Substitutions in a minibinder against a DUF2442 domain-containing protein

A loop tryptophan is the most distinctive residue of the binding site on the target, a DUF2442 domain-containing protein from Alphaproteobacteria. All structures and binding outcomes here are computational estimates, and none has been measured.

Target sequence: MRGDIPVVTNVRVLGARTLRARFAGDRRDYDLDLSGLIARSKHFEPLMHDAETFAKIEIVDDGLGVAWPVKTKWGRLDLSGSTLRRIAEEQLPMSGADFSQWRTNLGLSLTEAAKLLGVGRRTIMGYVKRDELPPLVAIACRALARDKHLLAAHYVPVRKAARRALA

Starting binder, 70 residues: MSEAFRKRLERNIEKLRQILKTEKLSAETRAQFEQNIKEHQEALKNPDSFSPEELAELLSRASDPVPRWD

Predicted complex (target, then binder):
């Protein structure tokens, strides 16, 4: 997670539930699919079958959010820039370089990462070389980085001798 | 804390109050939403006690509260 509050600087509709977004301080565009959010949230139900209203998305609150011209019984239909960026980042593919950075950021040896993910040594060594990891691995890595209690629940301590053999 | 940020926190509080008023929620979920309102109120009073990550998280909490527990 970045150490700042996300600010949406541009948003463009690509389809009935898809957007292209850009954030302050970030040079890339993100293509996002909001279908899952809309399908699993009563808050967003008005957008489920209304591509025309979806297309009327606007940046609001100096980029802290986006909103649609719909008022729900709970207020304005909006979405925070934080949630938007989280979805955007989650939908990016994860590379072997990203995997190596993930392991380093969590302070995990290769043995620790293998045991944490429930895979063998050969598999871990293969991940670092891939252009794109399997989605299951990307989801697991991102969840473990985000949730320290989840990490603690799955972490398997290793002995110094075993750790040295992999290092 | 910017005026836009303050207004978003206030809007989130009002949204959470409307959910508490209109939706049938378990005791556990109701307590979670009441605690969420308290945390928004504390951020409005003392934003410097919150990290940027914590503030960003508060902004996002009102977006999803209703359908996840149905």
């Amino acid at each position: 997670m970045r150490g700042d509050i996300p600010v949406v600087t541009n948003v463009r509709v690509l389809g009935a539930r898809t957007l292209r977004a850009r954030f302050a301080g970030d040079r890339r565009d993100y293509d996002l699919d909001l279908s899952g959010l809309i399908a699993r949230s009563k808050h967003f139900e008005p957008l489920m079958h209304d591509a025309e209203t979806f297309a009327k998305i606007e940046i609001v609150d100096d980029g802290l959010g986006v909103a649609w011209p719909v008022k729900t019984k709970w207020g304005r239909l909006d979405l925070s820039g934080s949630t938007l960026r989280r979805i955007a980042e989650e939908q990016l593919p994860m590379s072997g370089a990203d995997f190596s950075q993930w392991r380093t950021n969590l302070g995990l040896s290769l043995t620790e990462a293998a045991k944490l993910l429930g895979v063998g040594r050969r598999t871990i060594m293969g991940y670092v070389k891939r252009d794109e990891l399997p989605p299951l691995v990307a989801i697991a890595c991102r969840a473990l980085a985000r949730d320290k209690h989840l990490l603690a629940a799955h972490y398997v301590p290793v002995r110094k001798a075993a750790r040295r053999a992999l290092a | 804390m910017s005026e836009a940020f303050r207004k978003r926190l206030e809007r989130n509080i009002e949204k959470l109050r409307q959910i508490l008023k209109t939706e049938k929620l378990s005791a556990e979920t109701r307590a979670q939403f009441e605690q969420n309102i308290k945390e928004h109120q504390e951020a409005l009073k003392n934003p410097d006690s919150f990290s940027p990550e914590e503030l960003a998280e508060l902004l996002s909490r009102a977006s999803d509260p209703v359908p996840r527990w149905d």

Initially, the binder's first helix lies against target Trp74, Asp61 and Asp78, its third helix meets target Ile5, Ser82 and Arg86, and its tail reaches target Lys42. Each step substitutes three binder residues in the parent, the best design so far.

Step 1 puts lysine in place of Arg11, leucine in place of Pro52 and alanine in place of Leu55. The modeled complex suggests looser binding, so the parent stays. In the first helix, Lys11 keeps the salt bridge to target Asp61; in the third, Leu52 and Ala55 both touch target Ile5. These contacts do not explain the loss.

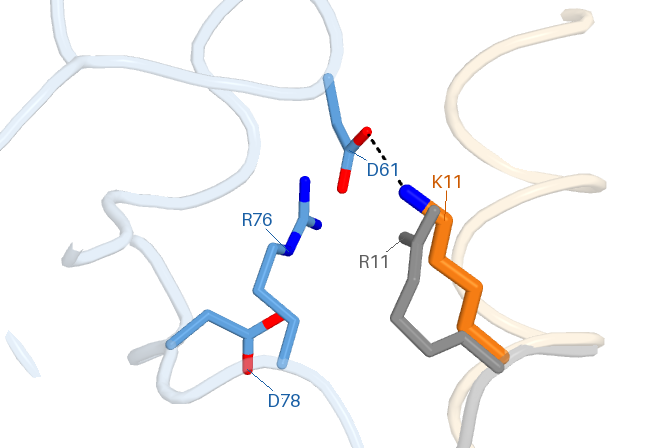
Lysine (orange) in place of Arg11 (gray), with target Asp61, Arg76 and Asp78 (blue). These views use one predicted model apiece and draw its polar contacts as dashes; the text counts only contacts that most of the models share.

Should step 2 put glutamate in place of Ala4, tyrosine in place of Lys15 and leucine in place of Pro67, recognition is predicted to deteriorate. Glu4 brings a possibly repulsive charge near target Asp61 and Asp62. Tyr15 forfeits lysine's hydrogen bonds and salt bridge to target Asp78, while Leu67 leaves target Lys42. None is kept.

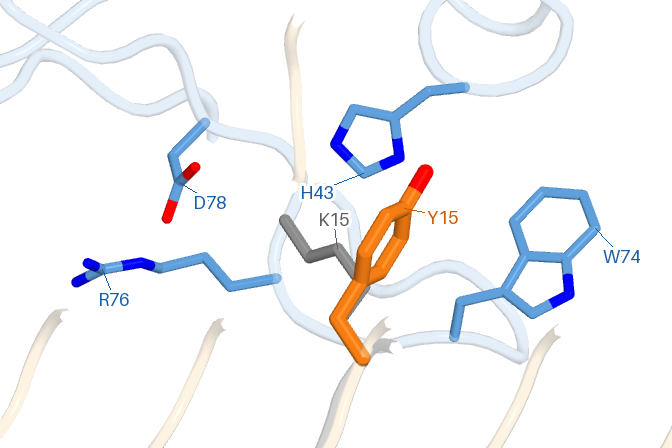
Tyrosine in place of Lys15, with target His43, Trp74, Arg76 and Asp78.

Given aspartate in place of Arg11, arginine in place of Lys15 and leucine in place of Ile19 in step 3, predicted binding drops. Arg15 and Leu19 still rest against target Trp74, but Asp11 loses target Asp61 and Arg76, and an acid may suit this carboxylate-rich patch poorly. The parent stands.

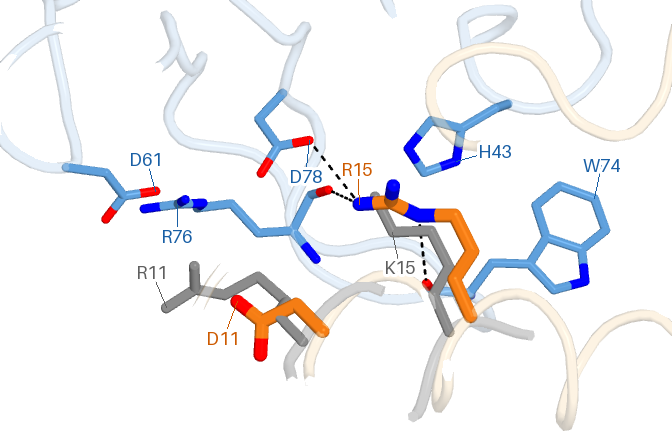
Arginine in place of Lys15 and aspartate in place of Arg11, with target Asp61, Trp74 and Asp78.

The step 4 variant, with leucine in place of Gln18, aspartate in place of Pro52 and isoleucine in place of Pro67, shows essentially unchanged predicted binding and is set aside. Leu18 preserves packing against target Trp74. Asp52 reaches target Arg2 while Ile67 loses target Lys42, so gains and losses may cancel.

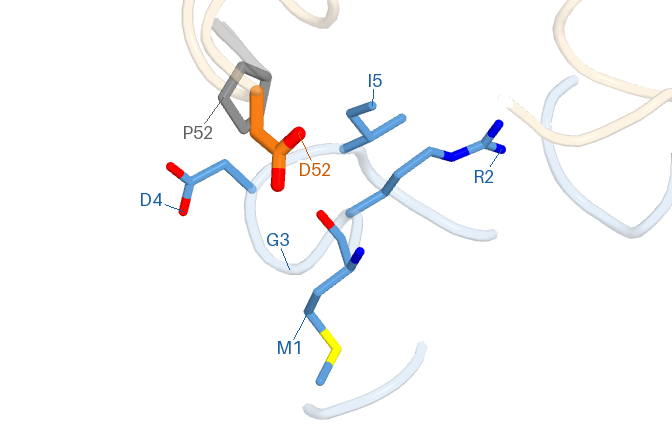
Aspartate in place of Pro52, with target Met1 through Ile5.

Step 5 evaluates alanine in place of Arg11, glutamine in place of Glu57 and glutamate in place of Asp64. This binder is predicted to bind more weakly than the parent, which remains. The neutral replacements give up salt bridges to target Asp61 and Arg86, probably outweighing Glu64's new contact with target Leu37.

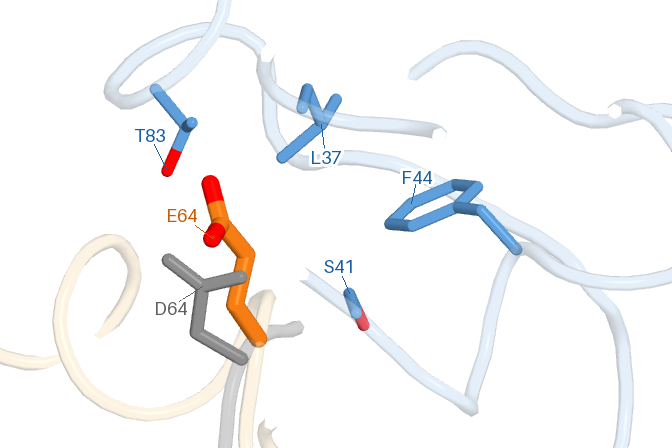
Glutamate in place of Asp64, with target Leu37, Ser41, Phe44 and Thr83.

Step 6 puts aspartate in place of Pro52, isoleucine in place of Ser60 and aspartate in place of Ser63. The modeled complex suggests far tighter binding, and this becomes the parent. All three positions, in the third helix, previously only grazed the target. Asp52 now meets target Asp4 and Ile5, and Ile60 lies against target Ser82 and Arg86. Despite the nearby charge of target Asp78, Asp63 hydrogen-bonds to target Thr83 and to both backbone and side chain of target Ser80. Added packing and a well-placed hydrogen-bond acceptor plausibly share the credit.

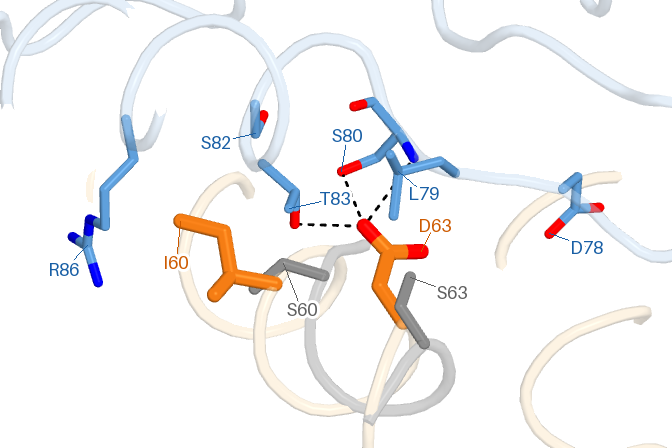
Aspartate in place of Ser63 and isoleucine in place of Ser60, with target Ser80, Ser82, Thr83 and Arg86.

Should step 7 put asparagine in place of Arg11, aspartate in place of Glu39 and serine in place of Ala56, recognition is expected to continue largely unaltered. Ser56 adds a hydrogen bond to target Ser82, perhaps offsetting Asn11's lost contact with target Arg76. Position 39, in the second helix, makes no lasting contact. The parent stays.

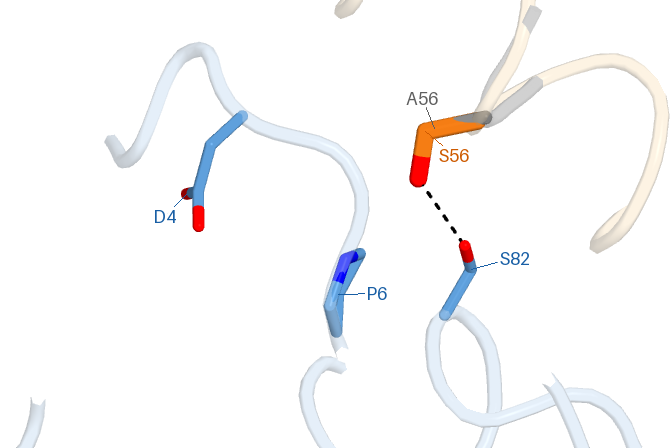
Serine in place of Ala56, with target Asp4, Pro6 and Ser82.

Given methionine in place of Ile19, serine in place of Ile60 and alanine in place of Asp63 in step 8, predicted binding drops. Met19 still touches target Trp74, so the likelier causes are lost packing against target Ser82 and Arg86 and lost hydrogen bonds to target Ser80 and Thr83. None is kept.

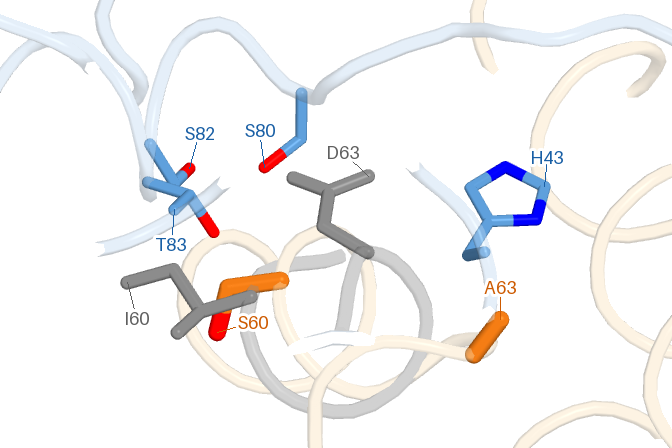
Alanine in place of Asp63 and serine in place of Ile60, parent overlaid, with target His43, Ser80, Ser82 and Thr83.

The step 9 variant, with valine in place of Asp52, serine in place of Ala56 and tryptophan in place of Val66, shows improved predicted binding and becomes the parent. Val52 adds contact with target Gly3 and removes a charge beside target Asp4. Ser56 hydrogen-bonds to target Ser82. In the tail, Trp66's broad ring covers target His43 as well as Lys42 and Trp74. Any of the three may contribute.

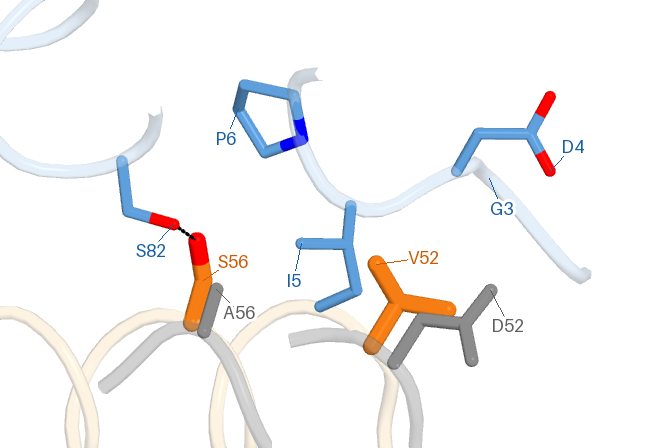
Valine in place of Asp52 and serine in place of Ala56, with target Gly3, Asp4, Ile5 and Ser82.

Step 10 evaluates phenylalanine in place of Ala4, glutamate in place of Arg11 and arginine in place of Glu57. This binder is predicted to bind far more weakly and is discarded. The pose shifts, and the three positions lose target Asp62, Arg76 and Arg86, respectively. Reversing the charge that paired with target Arg86 is one plausible cause.

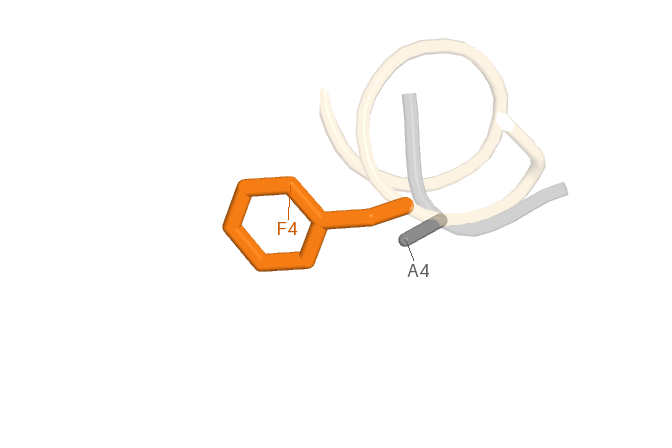
Phenylalanine in place of Ala4, with the parent overlaid on the new pose.

Step 11 puts glutamate in place of Lys15, aspartate in place of Glu57 and alanine in place of Leu59. The modeled complex suggests much looser binding, so the parent stands. Glu15 sits near the like charge of target Asp78, Asp57 seems too short to reach target Arg86, and Ala59 only brushes target Ser80, where leucine packed.

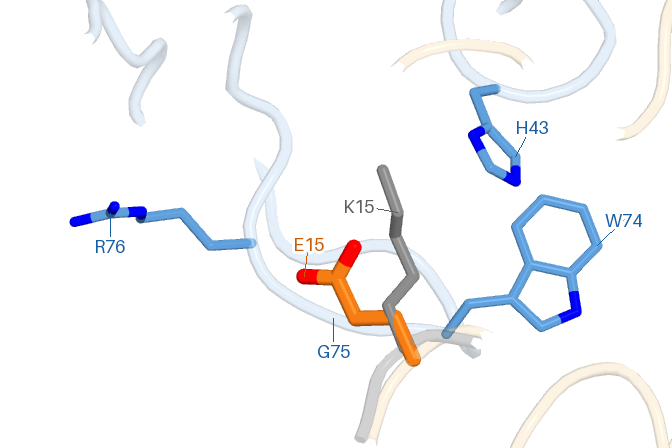
Glutamate in place of Lys15, with target His43, Trp74 and Arg76.

Should step 12 put tyrosine in place of Gln18, leucine in place of Val52 and serine in place of Asp63, recognition is predicted to deteriorate. Tyr18 adds contact with target Lys73, Leu52 keeps valine's partners, and Ser63 still hydrogen-bonds to target Ser80 and Thr83. Binder Thr22 loses its hydrogen bond to target Trp74, but the cause remains unclear. None is kept.

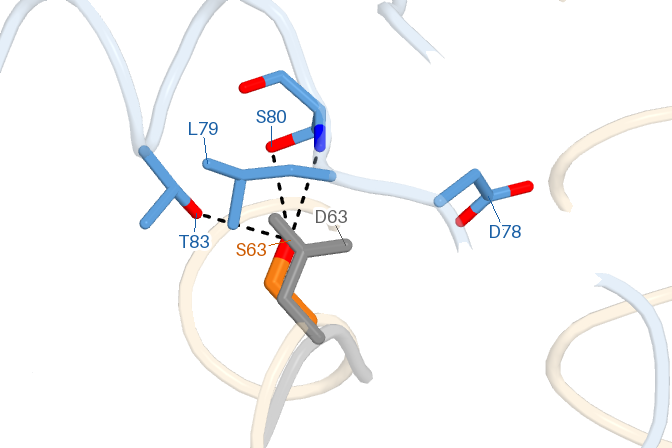
Serine in place of Asp63, with target Asp78, Leu79, Ser80 and Thr83.

Given methionine in place of Leu59, proline in place of Asp63 and threonine in place of Asp64 in step 13, predicted binding drops. Met59 and Thr64 stay in touch with target Ser80 and Ser41, respectively. Proline, however, cannot reproduce aspartate's hydrogen bonds to target Ser80 and Thr83, and may distort the helix end. The parent remains.

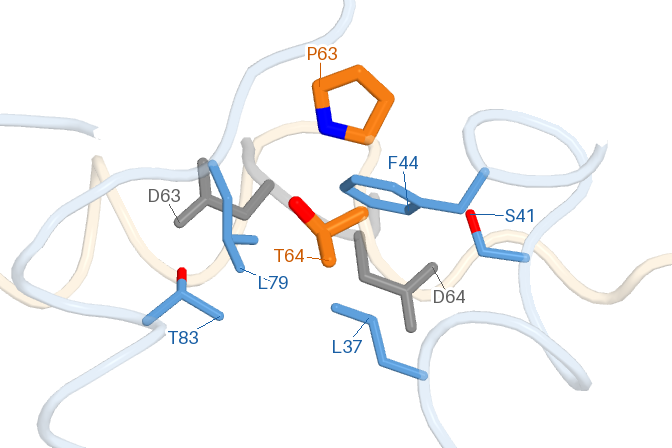
Proline in place of Asp63 and threonine in place of Asp64, parent overlaid, with target Ser41, Phe44, Leu79 and Thr83.

The step 14 variant, with lysine in place of Arg11, phenylalanine in place of Lys15 and valine in place of Ile19, shows roughly unchanged predicted binding and is not adopted. Lys11 trades target Arg76 for a salt bridge to target Asp78. Phe15 and Val19 maintain contact with target Trp74, whose ring apparently accepts varied partners.

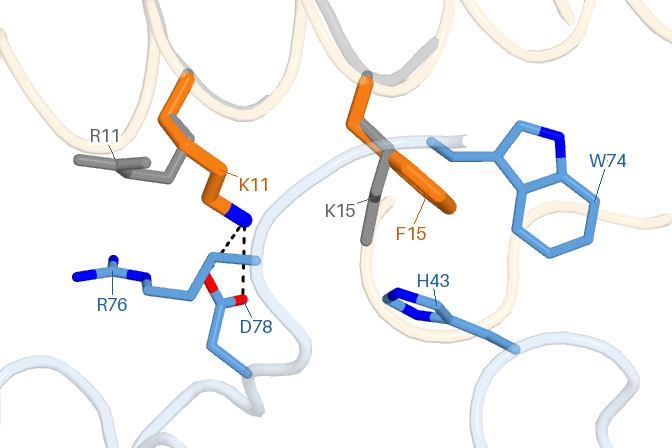
Phenylalanine in place of Lys15 and lysine in place of Arg11, with target His43, Trp74, Arg76 and Asp78.

Step 15 evaluates arginine in place of Ala4, tyrosine in place of Phe5 and valine in place of Leu59. This binder is predicted to bind more weakly and is dropped. All three keep their partners, and Arg4 adds a hydrogen bond to the backbone of target Asp62. The contacts explain little, although binder Arg68 now approaches the like-charged target Arg40.

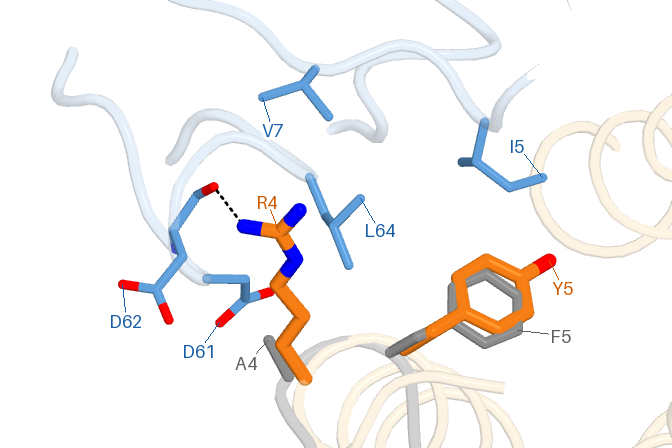
Arginine in place of Ala4 and tyrosine in place of Phe5, with target Ile5, Asp62 and Leu64.

Step 16 puts asparagine in place of Arg11, asparagine in place of Leu59 and valine in place of Trp66. The modeled complex suggests looser binding, so the parent stays. Asn11 leaves target Arg76, while Asn59 still meets target Ser80. Val66 gains a backbone hydrogen bond with target Lys42 but uncovers target His43 and Trp74, possibly a costly loss of aromatic packing.

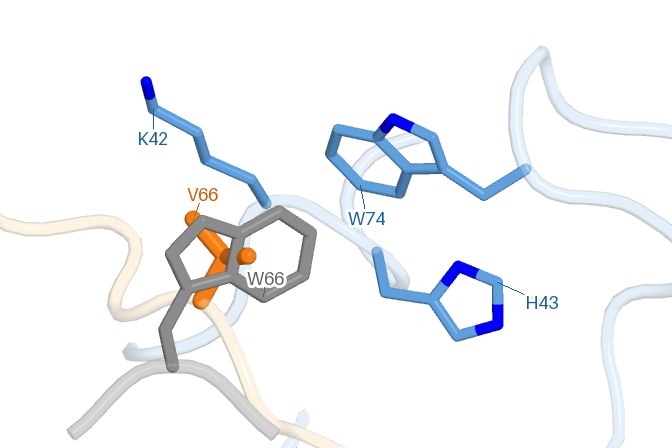
Valine in place of Trp66, with target Lys42, His43 and Trp74.

Should step 17 put glutamine in place of Arg17, leucine in place of Gln18 and glutamine in place of Trp69, recognition is expected to remain about the same. Position 17 lies off the interface, Leu18 keeps contact with target Trp74, and Gln69 touches target Ser41 and Lys42 besides Arg40, suggesting that a ring is dispensable there. None is kept.

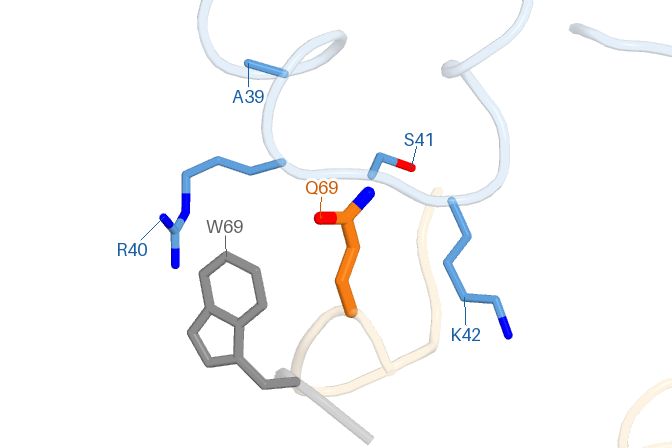
Glutamine in place of Trp69, with target Ala39 through Lys42.

Given isoleucine in place of Phe5, arginine in place of Lys15 and isoleucine in place of Leu55 in step 18, predicted binding stays about level. Both isoleucines offer nonpolar surface to target Ile5. Arg15 gains a salt bridge to target Asp78, perhaps balanced by binder Leu59 leaving target Ser80. The parent stands.

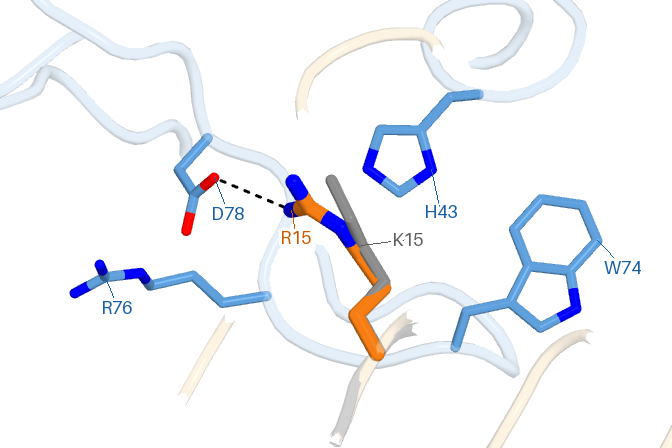
Arginine in place of Lys15, with target His43, Trp74, Arg76 and Asp78.

The step 19 variant, with tyrosine in place of Phe5, arginine in place of Lys15 and isoleucine in place of Val52, shows little change in predicted binding and is set aside. Tyr5 retains packing against target Ile5 and Leu64, and Arg15 again pairs with target Asp78, but Ile52 loses target Gly3 and Ile5.

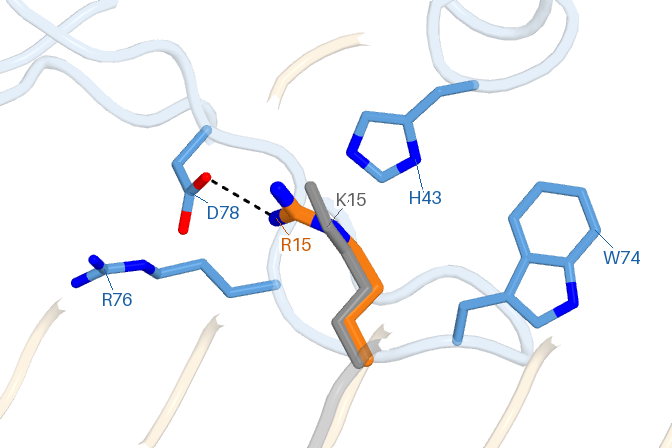
Arginine in place of Lys15, with target His43, Trp74, Arg76 and Asp78.

The best design is that of step 9, predicted to bind far more strongly than the start through a confidently modeled interface. It carries Val52, Ser56, Ile60, Asp63 and Trp66.

Final sequence: MSEAFRKRLERNIEKLRQILKTEKLSAETRAQFEQNIKEHQEALKNPDSFSVEELSELLIRADDPWPRWD

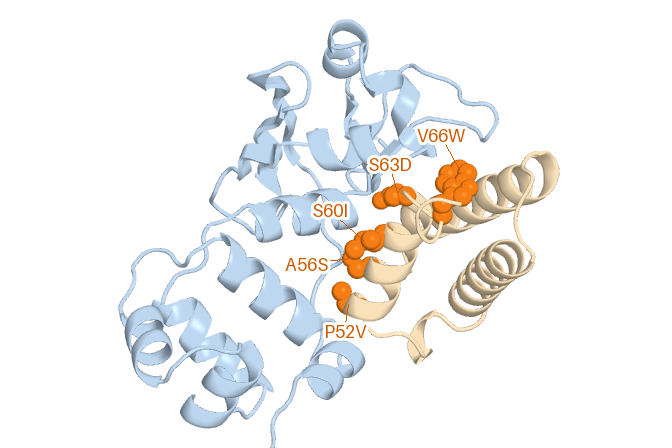
The final complex, with the target pale blue, the binder pale orange and side chains differing from the start as orange spheres.

The predictions favor a third helix fitted closely to the target from Ser80 to Arg86, although grouped substitutions leave individual contributions uncertain. On the binder, this means aspartate at 63 to accept hydrogen bonds, glutamate at 57 to reach target Arg86, aliphatic bulk from Leu59 and Ile60, and perhaps a small hydroxyl at 56. They also favor valine at 52 against the target's amino terminus and a large aromatic at 66 across target His43 and Trp74. The first helix covers target Trp74 with more tolerant positions, 15, 18 and 19, while its Arg8, never varied, pairs with target Asp61 and Asp78. The predictions disfavor combinations that put acids at binder positions 4, 11 or 15, shorten, neutralize or reverse Glu57, replace Leu59 or Asp63, or shrink Ile60 or Trp66.